Scientist: The target is a DUF6876 domain-containing protein.

Target sequence: MTQSPQPLTEADLAQFTGTSTYYQHSLRVQYTDGVRYLAERAGAYWLIDAIASWQIDPRVHRDPMLQQIQFWKLVVNDDRSALLVCERDEGDVAVSQEIPFTDFPLKQVRLYFQNGVALLPSEY

Starting minibinder sequence: MKFKISNKKPQRQQLAYFAVRVLAYVAYWEKKGELDPEFLKEIREEAEELASHLSPEELAEGAELFLRDQEANQ

Backbone model:
Amino acid sequence: MTQSPQPLTEADLAQFTGTSTYYQHSLRVQYTDGVRYLAERAGAYWLIDAIASWQIDPRVHRDPMLQQIQFWKLVVNDDRSALLVCERDEGDVAVSQEIPFTDFPLKQVRLYFQNGVALLPSEY
Amino acid sequence: MKFKISNKKPQRQQLAYFAVRVLAYVAYWEKKGELDPEFLKEIREEAEELASHLSPEELAEGAELFLRDQEANQ
């Protein structure tokens, strides 16, 4: 009997250092084993949806740095609002999305997006 | 491929926002003529399928979020 009753932690995510499967999502986006684990444990398929929906926004689509790799960060505030940020590089914000309410269980998570694939930093 | 649709209100709000965003930018790119029309058709159909699972009220809330996002990111 496998047990994982504890709350999701960042250490749980760090165990994913690569992926054996690329899962097909809508809008021609794929995701890795680690991102699937995150989405299932955090109820966060909507986060994959969000990243995917930004891909056709001209501010993302026309940005040559974002076509190489995108650094996504979700930061959850104490009042359960959140900010989803896409960076070109550390500290270089390209776009952001305010989220009025989320039950995401971590204070912060990072995802990378490259070549149509959402992946965890540890899988990069 | 279709979105994974939740009954939880916060997730439904985000899905409505995503549907509105996708449909708005599909329309934008169709007028520009700069992206593959077959790709845009596929994306439009996926977003329309998602929208069909959401209420008009949910979609209106998504549209408000999209408009705020447009103003904030200008």

Colleague: Every structure and effect on binding here is a computed prediction, not a laboratory measurement.

Scientist: Does L15->R + Y25->E strengthen the binder's hold on the target?

Colleague: No, predicted binding gets weaker, so the starting design remains the current lead. Binder R15 forms a salt bridge with target D49, which leucine only grazed. But E25 loses the tyrosine's contact with target P58 and its hydrogen bonds to D57 and R59, and puts a negative charge beside D57. That repulsion may help outweigh the new bridge.

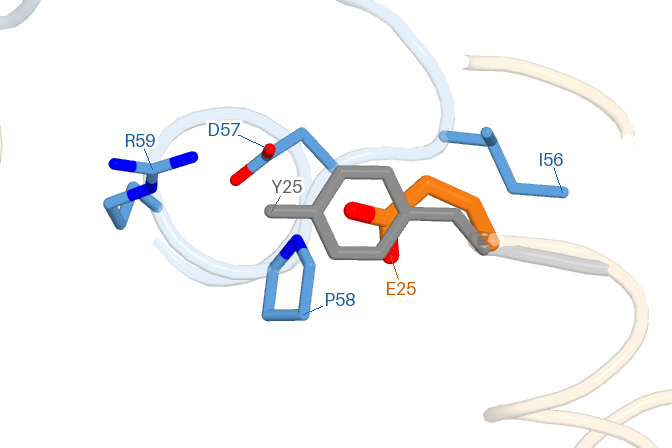
Binder Y25->E near target I56, D57, P58 and R59, with the old side chain gray, the new one orange and target residues blue. In every panel, a dashed line is a polar contact in that particular model; the discussion ignores those that don't recur across predictions.

Scientist: Verdict on V22->W + E46->F?

Colleague: Predicted to be detrimental. In the binder's first helix, W22 touches target L27 and S53, just as valine did. In its second helix, F46 still lies against target S26 and L27, but cannot make the glutamate's hydrogen bond to the L27 backbone. Either the added bulk or the missing bond could be responsible.

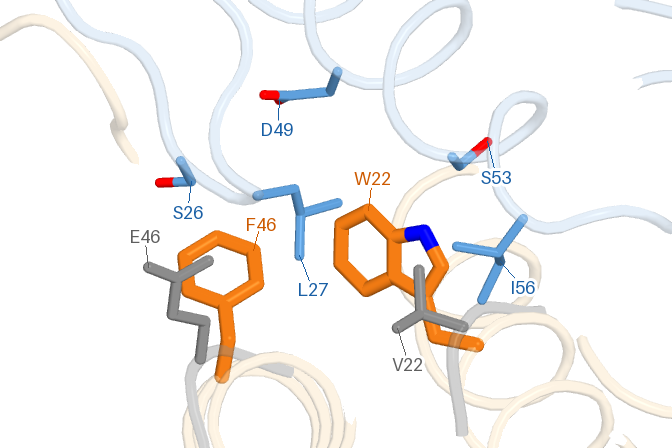
Binder V22->W + E46->F with target S26, L27, D49, S53 and I56.

Scientist: Is Q14->H + E46->D likely to hurt the interaction?

Colleague: No, it is predicted to help, and this becomes the current lead. In the first helix, binder H14 gives up a hydrogen bond to target Q97, keeps I99 and reaches W46, whose aromatic ring may suit histidine. The binder's shorter D46 hydrogen-bonds to target S26 instead of the L27 backbone. The substitutions arrive together, so neither can take the credit alone.

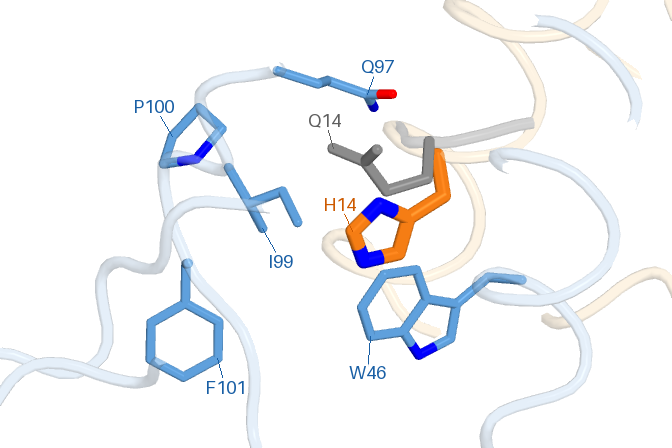
Binder Q14->H with target W46, Q97, I99, P100 and F101.

Scientist: Were the binder to carry H14->F + W29->Y, how would it fare against the current lead?

Colleague: It is expected to fare worse. Binder F14 adds a contact with target P100. Near the end of the first helix, Y29 keeps the hydrogen bond to the backbone of target I56, but loses the tryptophan's contacts with P58, H61 and R62. The smaller ring may leave too much of that patch uncovered.

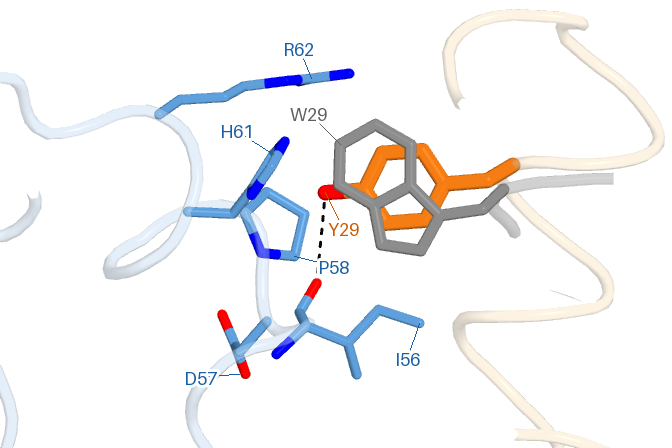
Binder W29->Y with target I56, D57, P58, H61 and R62.

Scientist: Does F3->I + R21->L tighten the binder's grip?

Colleague: No, modelled binding gets much weaker. In the binder's opening loop, F3 rested against target S26, whereas I3 finds no lasting partner. Binder L21 still touches target S53, but loses the arginine's contact with W54 and salt bridge to D57. Leucine has neither the reach nor the charge of arginine, which plausibly contributes.

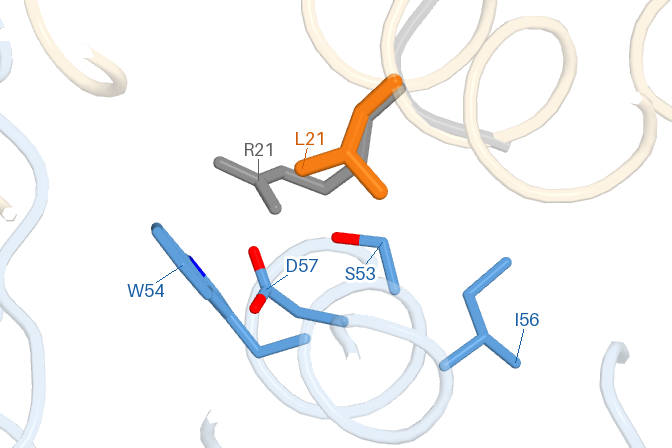
Binder R21->L with target S53, W54, I56 and D57.

Scientist: Verdict on V22->W + E42->D?

Colleague: Strongly detrimental in the prediction. Binder D42, in the second helix, preserves the salt bridge to target R28. Binder W22 trades target I56 for S53, while binder F18 and R21 both lose touch with S53. The large ring may crowd out its neighbours, though no step tests it alone.

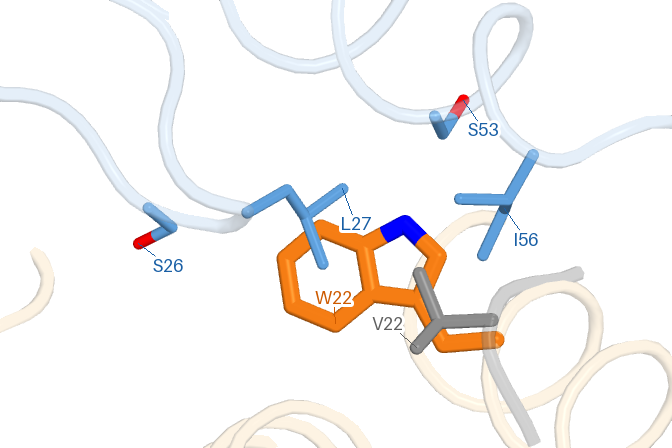
Binder V22->W with target S26, L27, S53 and I56.

Scientist: Is Q13->F + W29->D likely to harm binding?

Colleague: Yes, it is predicted to hurt. Binder F13 settles against target P100, which glutamine only brushed. However, D29 loses the hydrogen bond to the target's I56 backbone and the contacts with P58 and R62, and scarcely reaches H61. The new hydrophobic contact apparently cannot cover that loss.

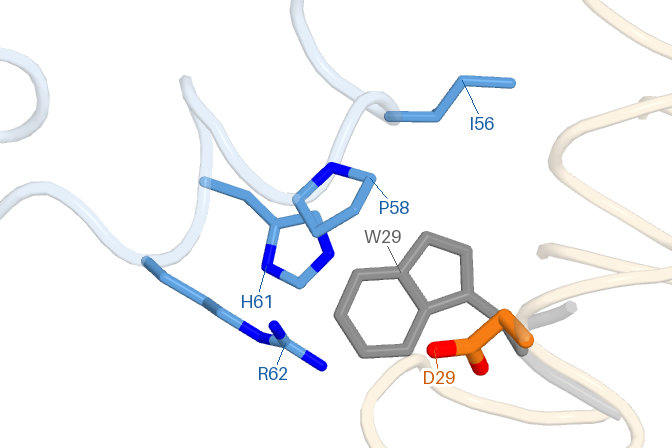
Binder W29->D with target I56, P58, H61 and R62.

Scientist: How would a binder with W29->H + D69->R compare with the current lead?

Colleague: It is expected to be worse. Binder H29 still hydrogen-bonds to the backbone of target I56, but no longer covers P58, H61 and R62. In the third helix, R69 only skims target Q97 and E98, where aspartate sat against Q97. Both substitutions thin the interface, so either could matter.

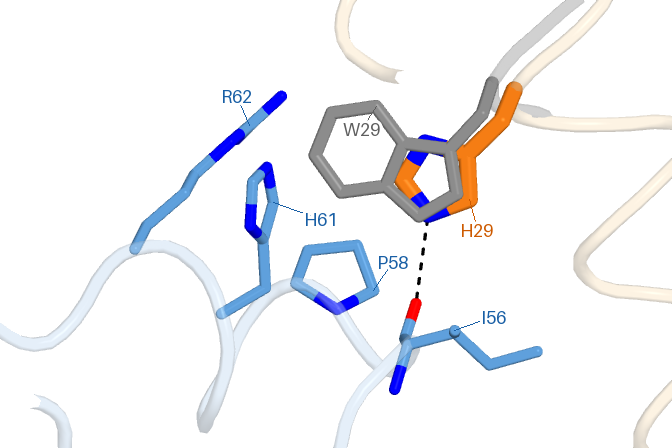
Binder W29->H with target I56, P58, H61 and R62.

Scientist: Does K2->L + F18->A strengthen the hold on the target?

Colleague: Yes, predicted binding strengthens, and both substitutions join the current lead. Binder L2 stays against target S26 and adds a backbone hydrogen bond to H25. Midway along the first helix, A18 keeps target D49 but gives up L27 and S53. Elsewhere, binder F3 reaches target L27, binder L15 meets target W46, and binder Q11 hydrogen-bonds to target D103. Removing the bulky ring may let the helix seat better, although this step cannot separate the substitutions.

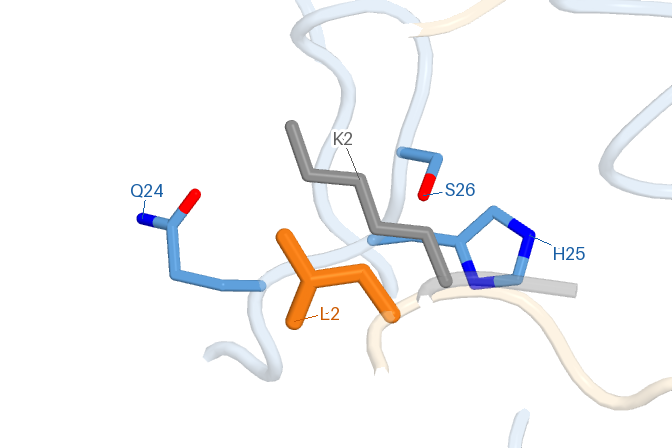
Binder K2->L with target Q24, H25 and S26.

Scientist: Verdict on L2->S + A18->N?

Colleague: Predicted to be very detrimental. Binder S2 lets go of target H25 and S26. Binder N18 shifts from target D49 to A50 and S53, hydrogen-bonding to the serine, while binder R21 loses its salt bridge to target D57. The new polar contacts seem a poor exchange for that bridge and the loop's attachment.

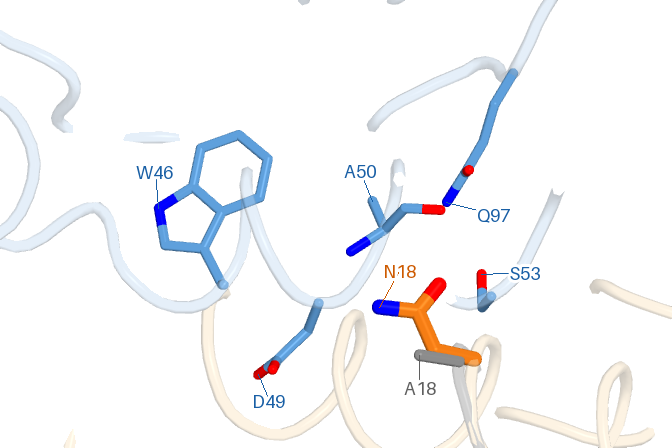
Binder A18->N with target W46, D49, A50, S53 and Q97.

Scientist: Is A18->L + Y25->Q likely to hurt the interaction?

Colleague: Yes, the predicted damage is large. In the current lead, A18 touches target D49, and Y25 lies along target I56, D57 and P58, hydrogen-bonding to D57. The variant cannot be placed reliably on the target, so there are no new contacts to explain the drop.

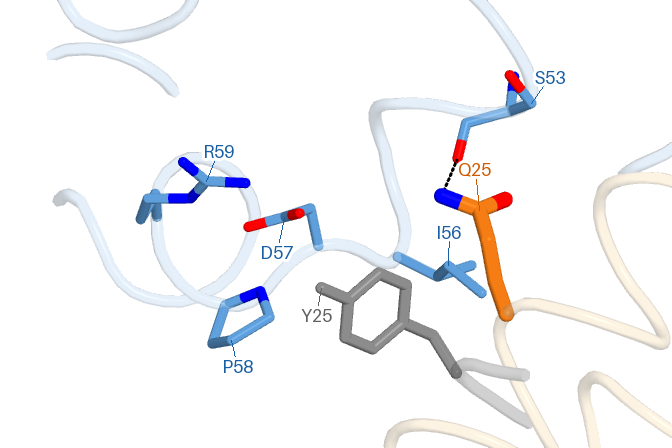
Binder Y25->Q with target S53, I56, D57, P58 and R59.

Scientist: Were the binder to carry A18->G + V22->Y, how would it fare?

Colleague: Far worse than the current lead, by prediction. Binder G18 loses target D49 and hardly reaches S53. Binder Y22 leaves target L27 to lie along A52, S53 and I56, hydrogen-bonding to the A52 backbone. The hydrogen bonds to target H25 and D103 disappear. Glycine tends to destabilize helices, and tyrosine may be too bulky here, as tryptophan seemed to be.

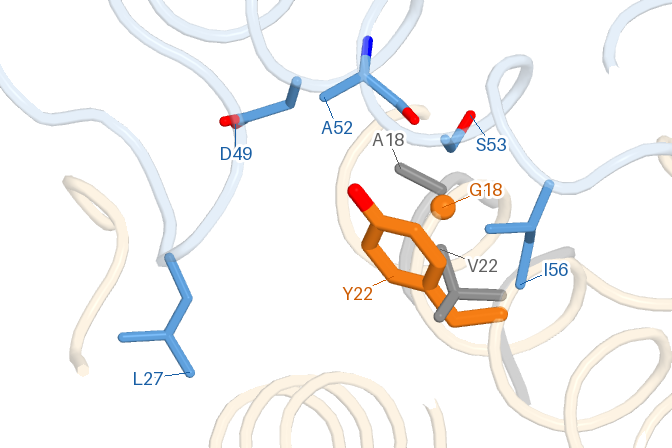
Binder A18->G + V22->Y with target L27, D49, A52, S53 and I56.

Scientist: Does Y25->N + W29->Q strengthen binding?

Colleague: No, predicted binding stays roughly where it was, and the current lead is kept. Binder N25 loses target P58 but retains I56 and the hydrogen bond to D57. Binder Q29 replaces the tryptophan's broad contacts with a hydrogen bond to target H61. In the adjoining loop, binder E34 also bonds to that histidine, and binder L35 reaches target I56. These gains may compensate for the missing rings, so aromatics are apparently not the only way to hold this patch.

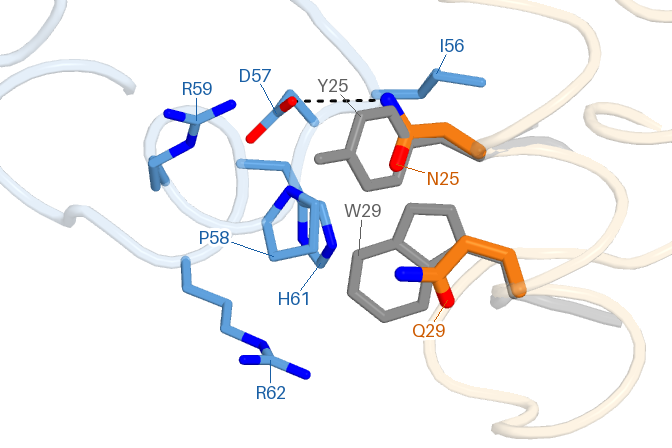
Binder Y25->N + W29->Q with target I56, D57, P58, R59, H61 and R62.

Scientist: Verdict on F3->V + R21->Y?

Colleague: Severely detrimental, as modelled. In the current lead, F3 touches target S26, L27 and D49, while R21 lies against target S53 and W54 and pairs with D57. Tyrosine cannot supply that salt bridge, but the variant's placement is too uncertain to show which contacts survive.

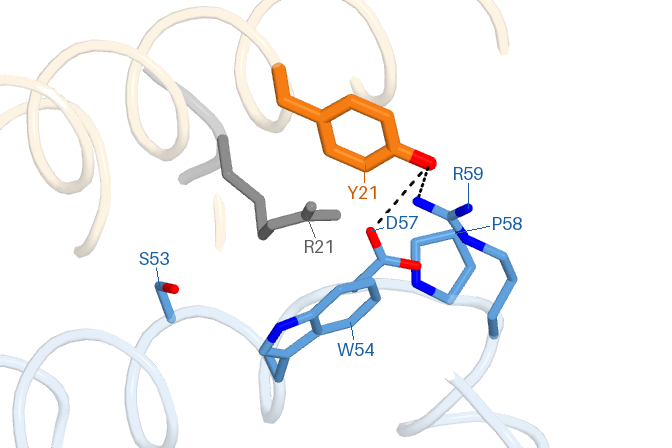
Binder R21->Y with target S53, W54, D57, P58 and R59.

Scientist: Would W29->V + F39->L be likely to hurt?

Colleague: Yes, binding is expected to suffer greatly. Binder W29 spans target I56, P58, H61 and R62, and binder F39, in the second helix, leans on target R28. Both replacements are smaller, and valine's side chain cannot hydrogen-bond. With no dependable model of this complex, that explanation is tentative.

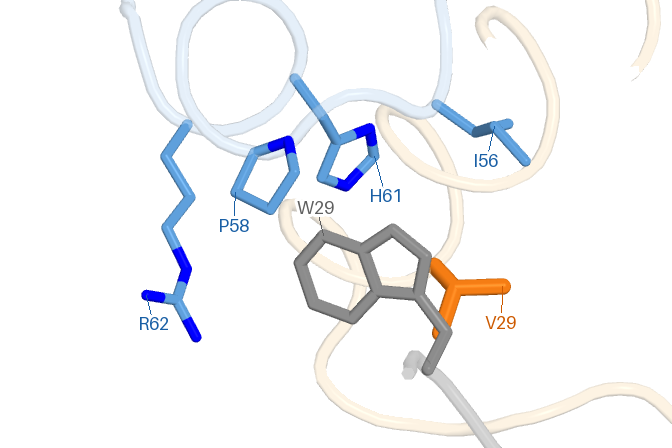
Binder W29->V, laid onto the earlier design's pose, with target I56, P58, H61 and R62.

Scientist: How would L2->K + I43->M fare relative to the current lead?

Colleague: It is predicted to be on par, and is not carried forward. Binder K2 loses target S26 but keeps the backbone hydrogen bond to H25, which therefore does not require leucine. In the second helix, M43 retains target L27 and R28 and extends to I56, without evident benefit. This hints that A18 mattered more than L2 in their shared gain, although M43 clouds the comparison.

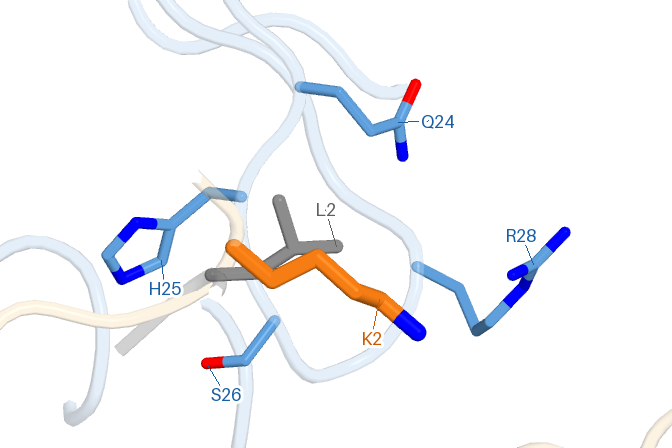
Binder L2->K with target Q24, H25, S26 and R28.

Scientist: Does F39->Y + E42->F strengthen the binder's hold?

Colleague: No, computed binding is about the same, and the current lead stands. Binder Y39 rests against target R28 as phenylalanine did. Binder F42 also stays against that arginine but loses the salt bridge. Aromatic rings can interact favorably with arginine, which may offset the lost charge pair.

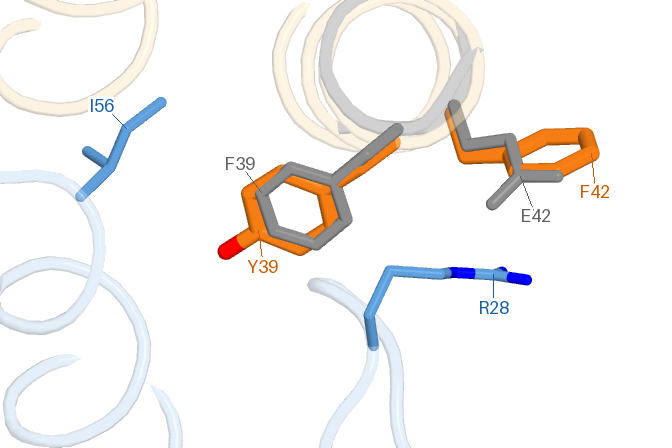
Binder F39->Y + E42->F with target R28 and I56.

Scientist: Verdict on K4->H + Y17->V?

Colleague: Predicted to be highly beneficial, making this the current lead. In the opening loop, binder H4 lies against target Y45 as lysine did, while V17, in the first helix, largely withdraws from target Q97. The binder's third helix gains a hydrogen bond from D69 to the backbone of target E98, and its N73 meets target V95. Binder R21 trades its salt bridge to target D57 for a hydrogen bond to S53, and binder L2 loses its bond to target H25. Histidine may suit the target's tyrosine ring, or the smaller valine may let the third helix approach, but the contacts do not clearly explain so large a gain.

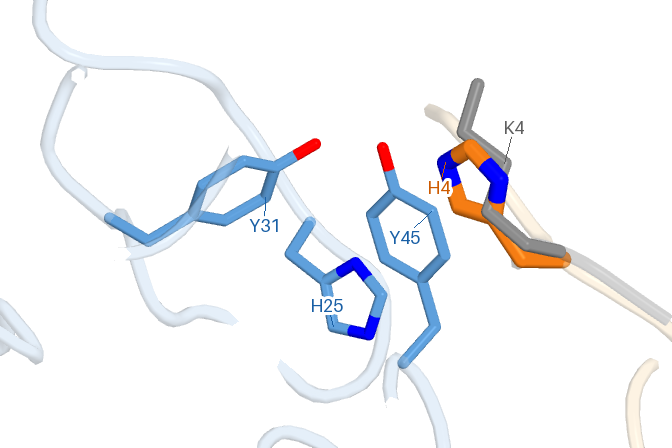
Binder K4->H with target H25, Y31 and Y45.

Scientist: Which design ranks best overall?

Colleague: The one carrying K2->L + K4->H + Q14->H + Y17->V + F18->A + E46->D. It is predicted to bind far better than the start, with a confidently modelled interface.

Its sequence: MLFHISNKKPQRQHLAVAAVRVLAYVAYWEKKGELDPEFLKEIREDAEELASHLSPEELAEGAELFLRDQEANQ

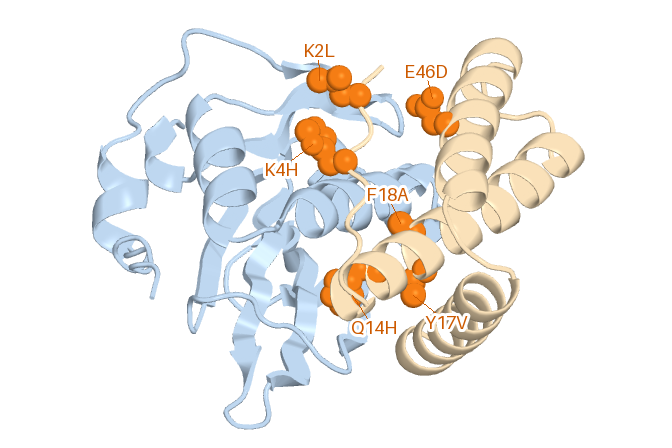
The whole final complex, with the target pale blue, the binder pale orange and side chains that differ from the start as orange spheres.

Scientist: What does this target want from a binder?

Colleague: Since the substitutions come in pairs, preferences at single positions are inferences. The predictions favor a first helix lying along the target's helical surface from W46 to R62. At one end, they favor binder Q11 hydrogen-bonding to target G43 and D103, and binder H14 against target W46. In the middle, they favor compact binder side chains, V17, A18 and V22, beside a long R21 that reaches target S53 and W54. Further on, binder Y25 and W29 combine broad contact around target P58 with hydrogen bonds, though N25 with Q29 does about as well.

Around that helix, the predictions favor binder F3 by target S26, binder H4 by target Y45, and binder D46 hydrogen-bonding near target L27. The binder's second helix is more tolerant around target R28, accepting phenylalanine or tyrosine at 39, glutamate or phenylalanine at 42, and isoleucine or methionine at 43.

The lower-ranked variants suggest what to avoid in the binder: a negative charge at 25 beside target D57, large aromatics at 22, glycine, asparagine or leucine at 18, replacing F3 and R21 together, and shrinking W29 without another way to hold target H61.